Scientist: The target is a bacterial DUF1428 domain-containing protein.

Target sequence: MAKRRPKTTRRRPGLSGGRKRVLVVLFVPSVERDGMTAIDQPRWVDGALEMFGRVFGGATAYPKAQGIWRDDERGGALVKDEPVVVHCYTTPADIEDASNLAELGAFCRRMGHNARQGEIGLVVGDEYFAIRDFAEE

Starting binder: MSKELRELAEELERDGFDVEYDEEKLVMSIRKKGSKDEFLLYLRKNSIPESVANFLRQFVRLS

Co-folded model of the target and the binder:
């Protein structure tokens, strides 16, 4: 058994969709948009890990980080938070798959709504996206 | 705005999105008409990798 058979790649598990070269990062916040009310962050981290596992094949969540950002809607006030970074590398095919994107979008909206966020930050590749949910009422 | 970004913006506008691009800040705002949902894309330069553009095309329509 000296060599593997390199030609049978179309149905090979584990390598479907090409190399895992696309970075995906989701920032799970620690507080509501008011900058003061804690959210159930561990629950959302667990949900993000489960979702990334399903759609991207895995993820790593890091320990709580220390963050700061300028809130231009409140006169440039500096707001601190403790986000958890959830990240993975995935394939171009995975980030172009309609079912995967529907699950990602649904999770981000659910977190934004239910954890009362002003926006959800997402990195795909080397580009940053902010998803803003301006829910009525 | 680069040709690829212009084509992307025109495509999204045909599909019912309001697209604004600030070339100085490199920020594209994408809003679905009749909705308060907004997507902000922060570019590192005046271009976008094809895989990220493909992601964006699907994500704003299906999410």
């Amino acid at each position: 058994m000296a060599k593997r058979r390199p030609k049978t790649t179309r149905r090979r598990p584990g390598l479907s969709g090409g190399r895992k070269r696309v970075l995906v990062v989701l920032f799970v916040p620690s507080v509501e948009r008011d900058g003061m009310t804690a959210i159930d962050q561990p629950r959302w981290v667990d949900g993000a890990l489960e979702m990334f596992g399903r759609v991207f094949g895995g993820a790593t969540a890091y320990p709580k980080a220390q963050g700061i950002w300028r809130d231009d809607e409140r006169g440039g006030a500096l707001v601190k938070d403790e986000p958890v970074v959830v990240h993975c590398y995935t394939t171009p095919a995975d980030i172009e798959d309609a079912s995967n994107l529907a699950e990602l979008g649904a999770f981000c909206r659910r977190m934004g709504h239910n954890a009362r966020q002003g926006e959800i930050g997402l990195v795909v590749g080397d580009e940053y996206f902010a998803i803003r949910d301006f829910a009525e009422e | 705005m680069s040709k690829e970004l212009r084509e992307l913006a025109e495509e999204l506008e045909r599909d019912g999105f309001d697209v604004e691009y600030d070339e100085e800040k490199l920020v594209m705002s994408i809003r679905k008409k009749g909705s308060k949902d907004e997507f902000l894309l922060y570019l590192r330069k005046n271009s976008i990798p094809e895989s990220v553009a493909n992601f964006l095309r699907q994500f704003v329509r299906l999410s």

Colleague: Every structure and outcome here is predicted, with no binding measurements involved.

Scientist: What does valine in place of the binder's Tyr42 do to binding?

Colleague: It weakens predicted binding. Tyr42, on the binder's third strand, pairs its backbone with the target's Tyr128 and rests against that residue. With valine, no reliable complex emerges, perhaps because the side chain is too small to support the pairing.

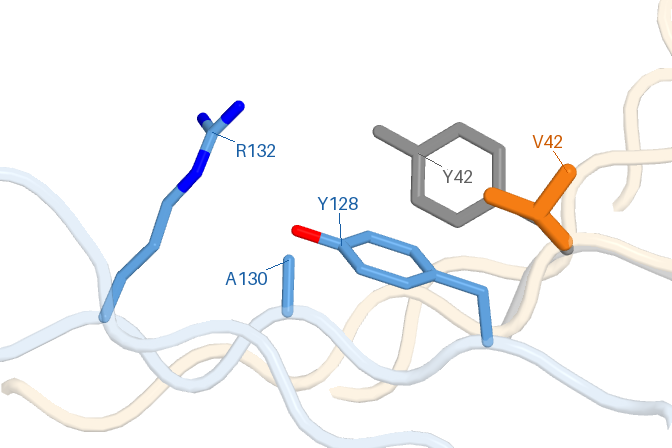
Valine (orange) in place of Tyr42 (gray), with target residues Tyr128, Ala130 and Arg132 (blue). The close-ups each come from a single predicted structure, whose polar contacts are dashed; only those that persist from model to model count as bonds in the text.

Scientist: Should I expect aspartate in place of Leu56 to boost binding?

Colleague: No, expect a steep decline. Leu56, in the binder's second helix, lies against the target's Phe129, and the aspartate candidate has no convincing placement. Burying a charge beside an aromatic ring is probably costly.

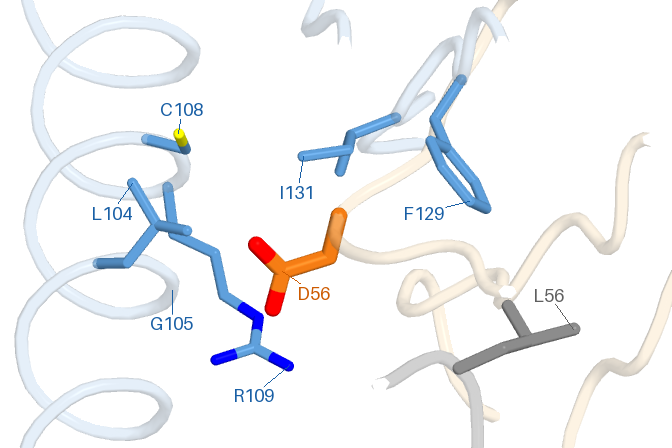
Aspartate in place of Leu56, overlaid on the earlier pose, with target Leu104, Phe129 and Ile131.

Scientist: Does histidine in place of Val52 make a better or a worse binder?

Colleague: A worse one, by prediction. Val52, on that same helix, touches the target's Glu127 and Phe129. Histidine leaves the binding mode uncertain, suggesting that a larger, more polar ring fits poorly there.

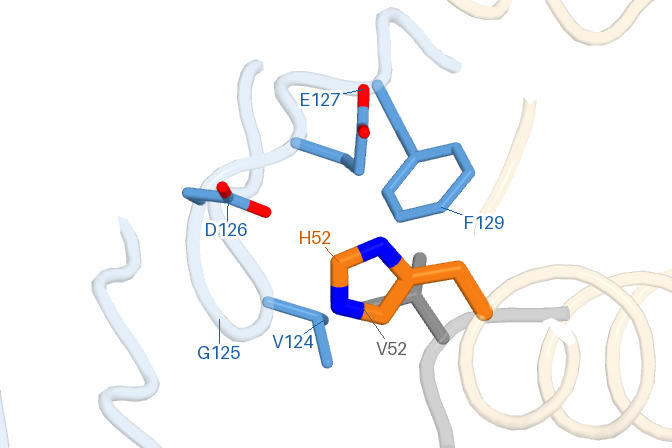
Histidine in place of Val52, with target Val124, Glu127 and Phe129.

Scientist: Is binding lost with arginine in place of Asp37?

Colleague: No, a large gain is predicted, and this candidate becomes the incumbent. Asp37, in a binder loop, forms a salt bridge with the target's Arg109. Arginine instead lies against the target's Arg109 and Ile131, while the backbone of binder Leu62 gains a hydrogen bond to Arg109. The added contacts may outweigh having two positive charges close together, though they don't fully explain so large a gain.

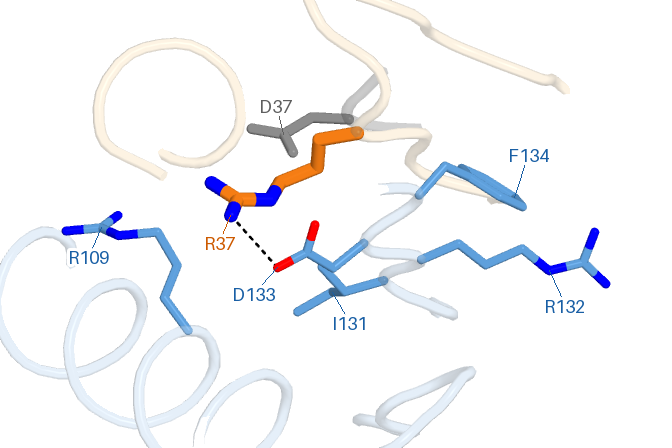
Arginine in place of Asp37, with target Arg109 and Ile131.

Scientist: Is tyrosine in place of Asn54 a gain or a loss for binding?

Colleague: A heavy predicted loss. Either residue at this helix position touches the target's Glu96, but two hydrogen bonds disappear elsewhere: binder Gln58 to the Glu96 backbone, and binder Leu62 to target Arg109. The bulky ring may shift the helix.

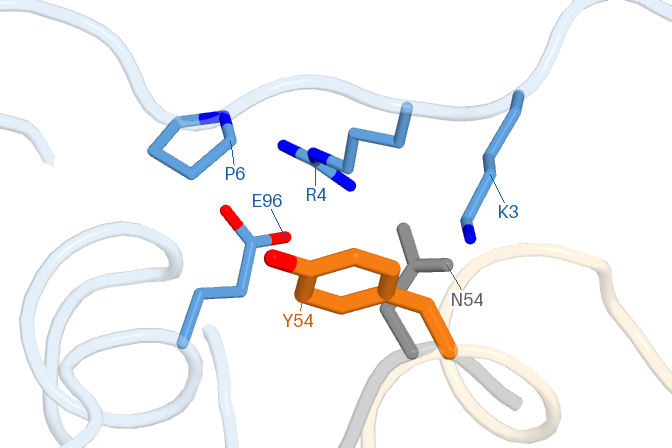
Tyrosine in place of Asn54, with target Lys3, Arg4, Pro6 and Glu96.

Scientist: What does glutamate in place of Phe55 do to binding?

Colleague: It greatly weakens modelled binding. Phe55 reaches from the helix into a hydrophobic patch formed by the target's Ile95, Leu101, Leu104, Val124 and Phe129. Glutamate yields no dependable complex, presumably because its charge would have to shed water with nothing to compensate.

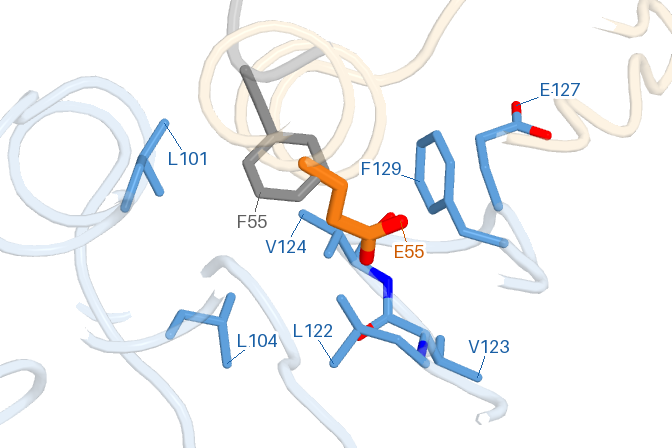
Glutamate in place of Phe55, overlaid on the earlier pose, with target Leu101, Leu104, Val124 and Phe129.

Scientist: Should I expect alanine in place of Gln58 to boost binding?

Colleague: No, expect no real difference, so the incumbent stays. Gln58, on the helix, hydrogen-bonds to the backbone of target Glu96 and leans on target Leu101. Alanine loses the bond and only grazes Leu101, so those contacts seem dispensable.

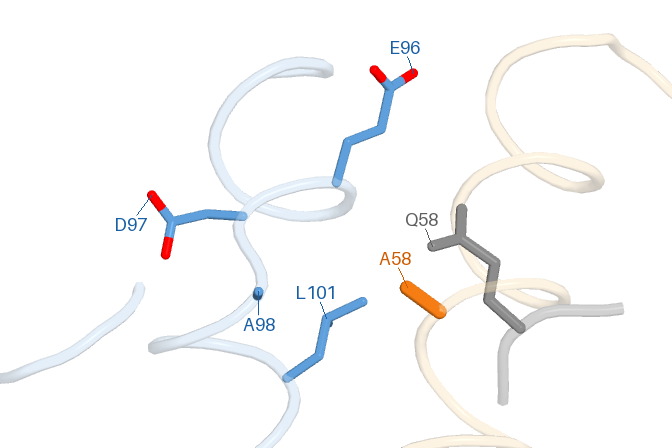
Alanine in place of Gln58, with target Glu96 and Leu101.

Scientist: Does arginine in place of Leu40 make this binder better or worse?

Colleague: Neither; predicted binding stays comparable, and leucine remains. Both residues pair through the strand backbone with the target's Ala130 and touch its Arg132. Arginine adds a salt bridge to target Glu73, but loses packing against Ala130 and brings like charge near Arg132. These effects may cancel.

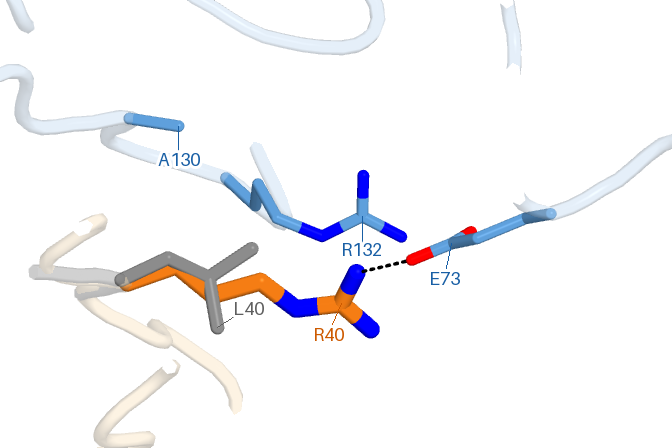
Arginine in place of Leu40, with target Glu73, Ala130 and Arg132.

Scientist: Is binding lost with lysine in place of Phe55?

Colleague: Yes, predicted binding falls sharply. Without the ring in the target's hydrophobic patch, the binder again can't be placed reliably. Since both charges fare badly, this site probably needs nonpolar bulk.

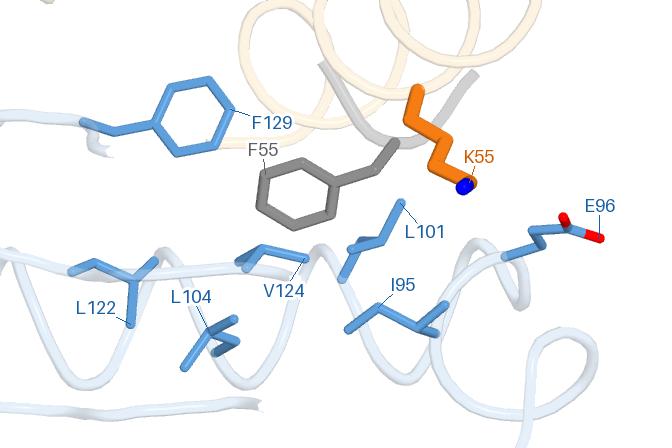
Lysine in place of Phe55, with target Ile95, Leu101, Leu104, Val124 and Phe129.

Scientist: In your view, is glutamine in place of Phe59 a gain or a loss?

Colleague: A large computed loss. One helical turn beyond Phe55, the binder's Phe59 covers the target's Leu101, Leu104, Gly105, Leu122 and Ile131. Glutamine gives no trustworthy arrangement, suggesting that even a neutral polar group is a poor substitute for the ring.

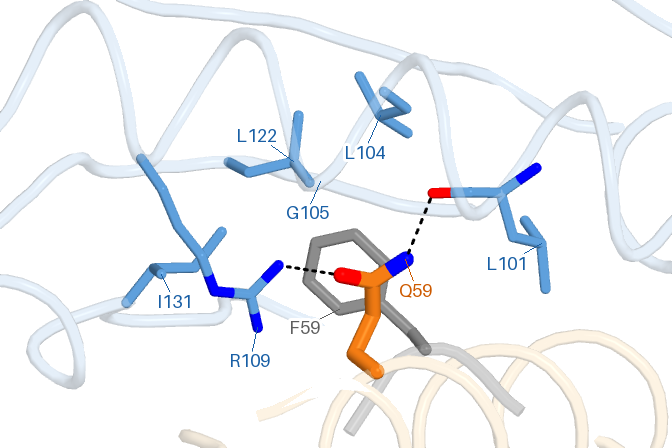
Glutamine in place of Phe59, with target Leu101, Leu104, Gly105, Leu122 and Ile131.

Scientist: What does arginine in place of Leu41 do to binding?

Colleague: It severely weakens predicted binding. Leu41 meets the target's Phe129 from the binder's strand, and with arginine the docking becomes uncertain. A long, charged side chain probably disrupts the nonpolar packing around that ring.

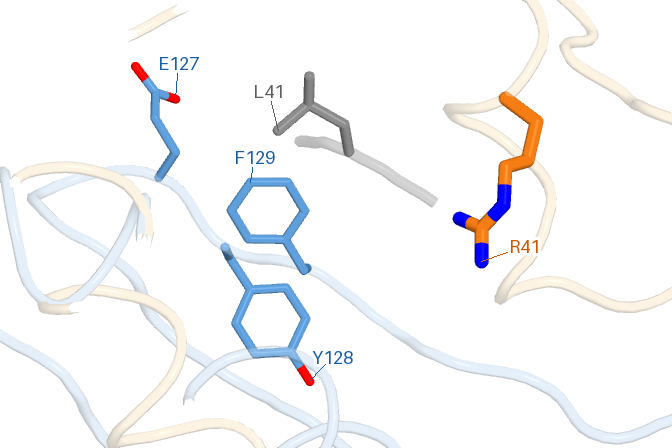
Arginine in place of Leu41, overlaid on the earlier pose, with target Glu127, Tyr128 and Phe129.

Scientist: Should I expect phenylalanine in place of Leu43 to boost binding?

Colleague: No, expect a large decline. Leu43, also on the strand, sits against the target's Glu127, which phenylalanine only brushes. That small difference doesn't explain the size of the drop.

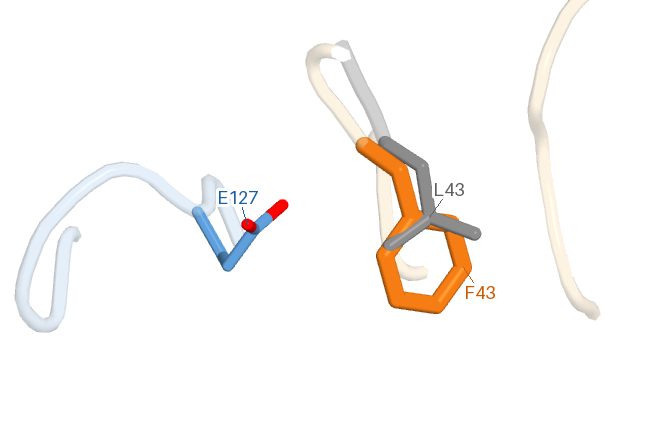
Phenylalanine in place of Leu43, with target Glu127.

Scientist: Does valine in place of Leu56 make a better or a worse binder?

Colleague: A better one, as modelled, and it joins Arg37 in the incumbent. Valine keeps the contact with target Phe129, which the binder's Phe39, Phe59 and Val60 now reach too. Some packing against the target's Leu122, Ala130 and Ile131 is lost. A smaller side chain that, unlike aspartate, stays nonpolar may let its neighbours close around Phe129.

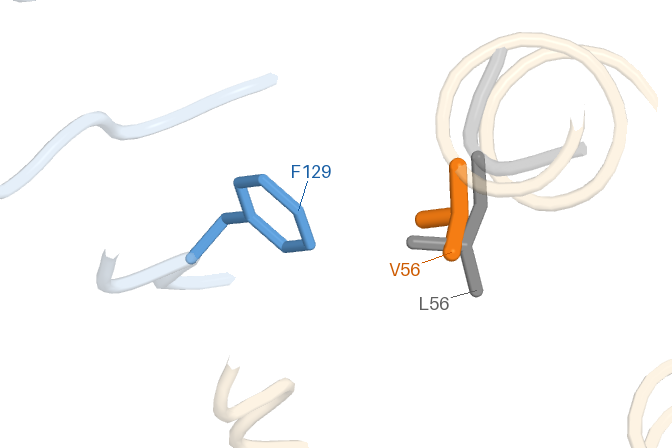
Valine in place of Leu56, with target Phe129.

Scientist: Is binding lost with phenylalanine in place of Leu62?

Colleague: No, it's predicted to be preserved, and the incumbent stands. Near the helix end, either residue covers the target's Ala98, Leu101 and Ala102. This candidate has a backbone hydrogen bond to target Arg109 that the incumbent now lacks, but neither that nor the extra bulk brings an evident benefit.

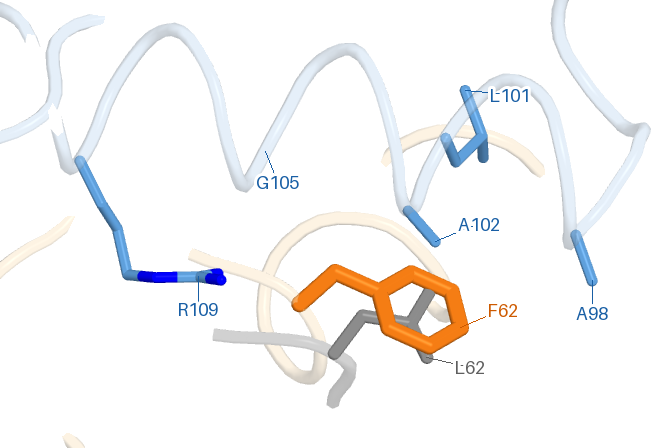
Phenylalanine in place of Leu62, with target Ala98, Leu101, Ala102 and Arg109.

Scientist: Is tryptophan in place of Phe39 a gain or a loss?

Colleague: Seemingly a wash in the predictions, so phenylalanine stays. Tryptophan keeps this strand position's contacts with the target's Phe129 and Ile131 and extends to its Asp133. Losses elsewhere, including binder Val60 against Phe129, may offset the wider reach.

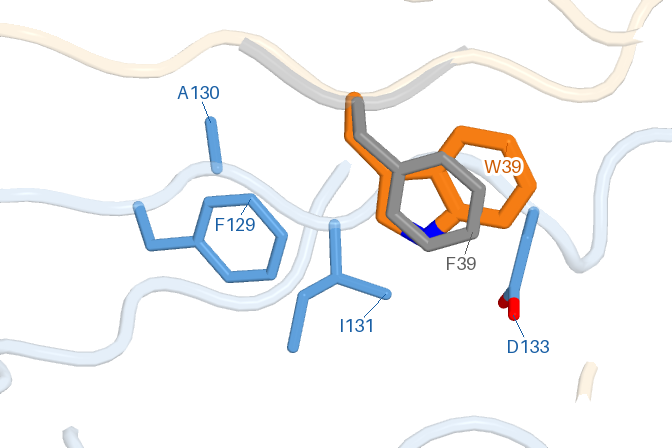
Tryptophan in place of Phe39, with target Phe129, Ile131 and Asp133.

Scientist: What does histidine in place of Glu38 do to binding?

Colleague: Nothing notable; computed binding holds steady, and glutamate is kept. Histidine adds some packing against the target's Arg132, but both residues make the same backbone hydrogen bond to it, which may be what matters at this strand position.

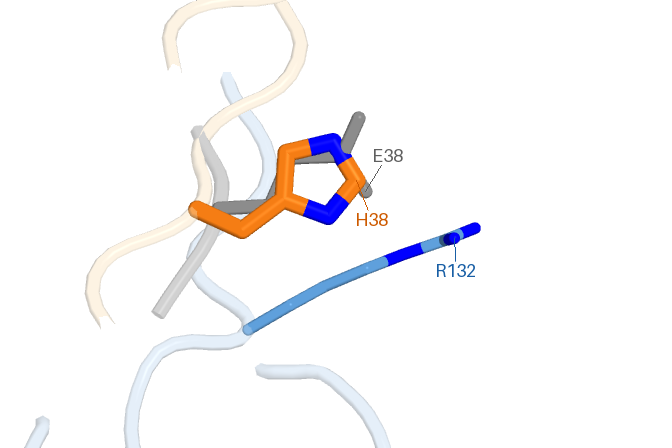
Histidine in place of Glu38, with target Arg132.

Scientist: Should I expect isoleucine in place of Tyr42 to boost binding?

Colleague: No, expect much the same, so tyrosine stays. Isoleucine retains both the backbone pairing and the packing with target Tyr128. It branches like valine, so its extra carbon may be why it fares better, though the incumbent also differs between the two comparisons.

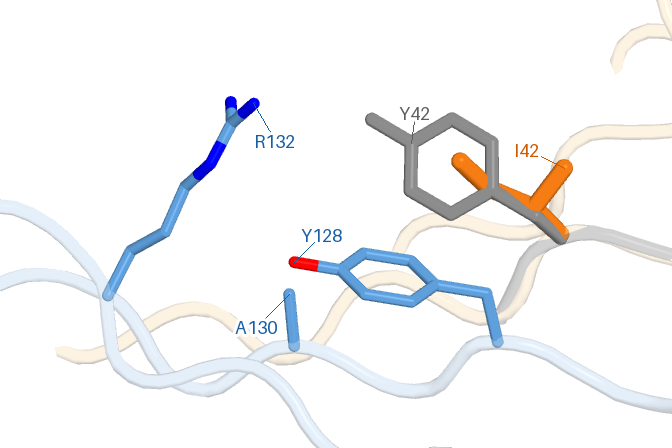
Isoleucine in place of Tyr42, with target Tyr128, Ala130 and Arg132.

Scientist: Does lysine in place of Gln58 make this binder better or worse?

Colleague: Better, by prediction, and the change is kept. Lysine holds the hydrogen bond to the backbone of target Glu96 and gives up the contact with target Leu101, while binder Arg37 again touches target Ile131. Since alanine is tolerated here, the gain may come from positive charge near the target's acidic Glu96 and Asp97, although no salt bridge appears.

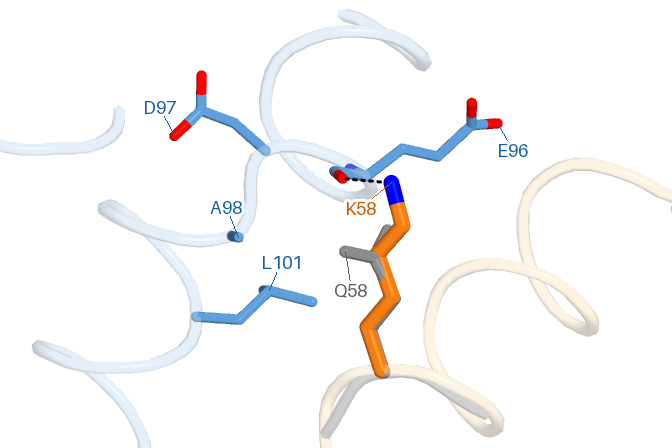
Lysine in place of Gln58, with target Glu96, Asp97 and Leu101.

Scientist: Which candidate ranks highest overall?

Colleague: The one combining arginine in place of Asp37, valine in place of Leu56 and lysine in place of Gln58. Its predicted binding is far better than the starting binder's, and its interface is modelled with confidence.

Final sequence: MSKELRELAEELERDGFDVEYDEEKLVMSIRKKGSKREFLLYLRKNSIPESVANFVRKFVRLS

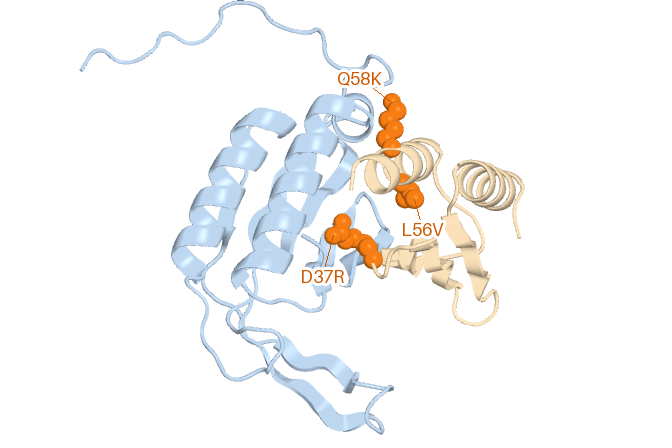
The whole final complex, with the target pale blue, the binder pale orange and side chains that differ from the start as orange spheres.

Scientist: What does this target want from a binder?

Colleague: The predictions favor a strand whose positions 38, 40 and 42 pair backbones with the target's Arg132, Ala130 and Tyr128. Side chains there have some freedom, although valine at 42 does poorly.

Beside that strand, they favor a nonpolar cluster over the target's Phe129, Leu101, Leu104 and Ile131. The binder supplies it with phenylalanines at 55 and 59, leucine at 41, an aromatic ring at 39 and a compact valine at 56. At the edges, they prefer lysine at 58 and arginine at 37, which in the final model also forms a salt bridge with target Glu137.

They argue against charged or polar replacements within the cluster, and against swapping the binder's Leu43, Val52 or Asn54 for bulkier rings.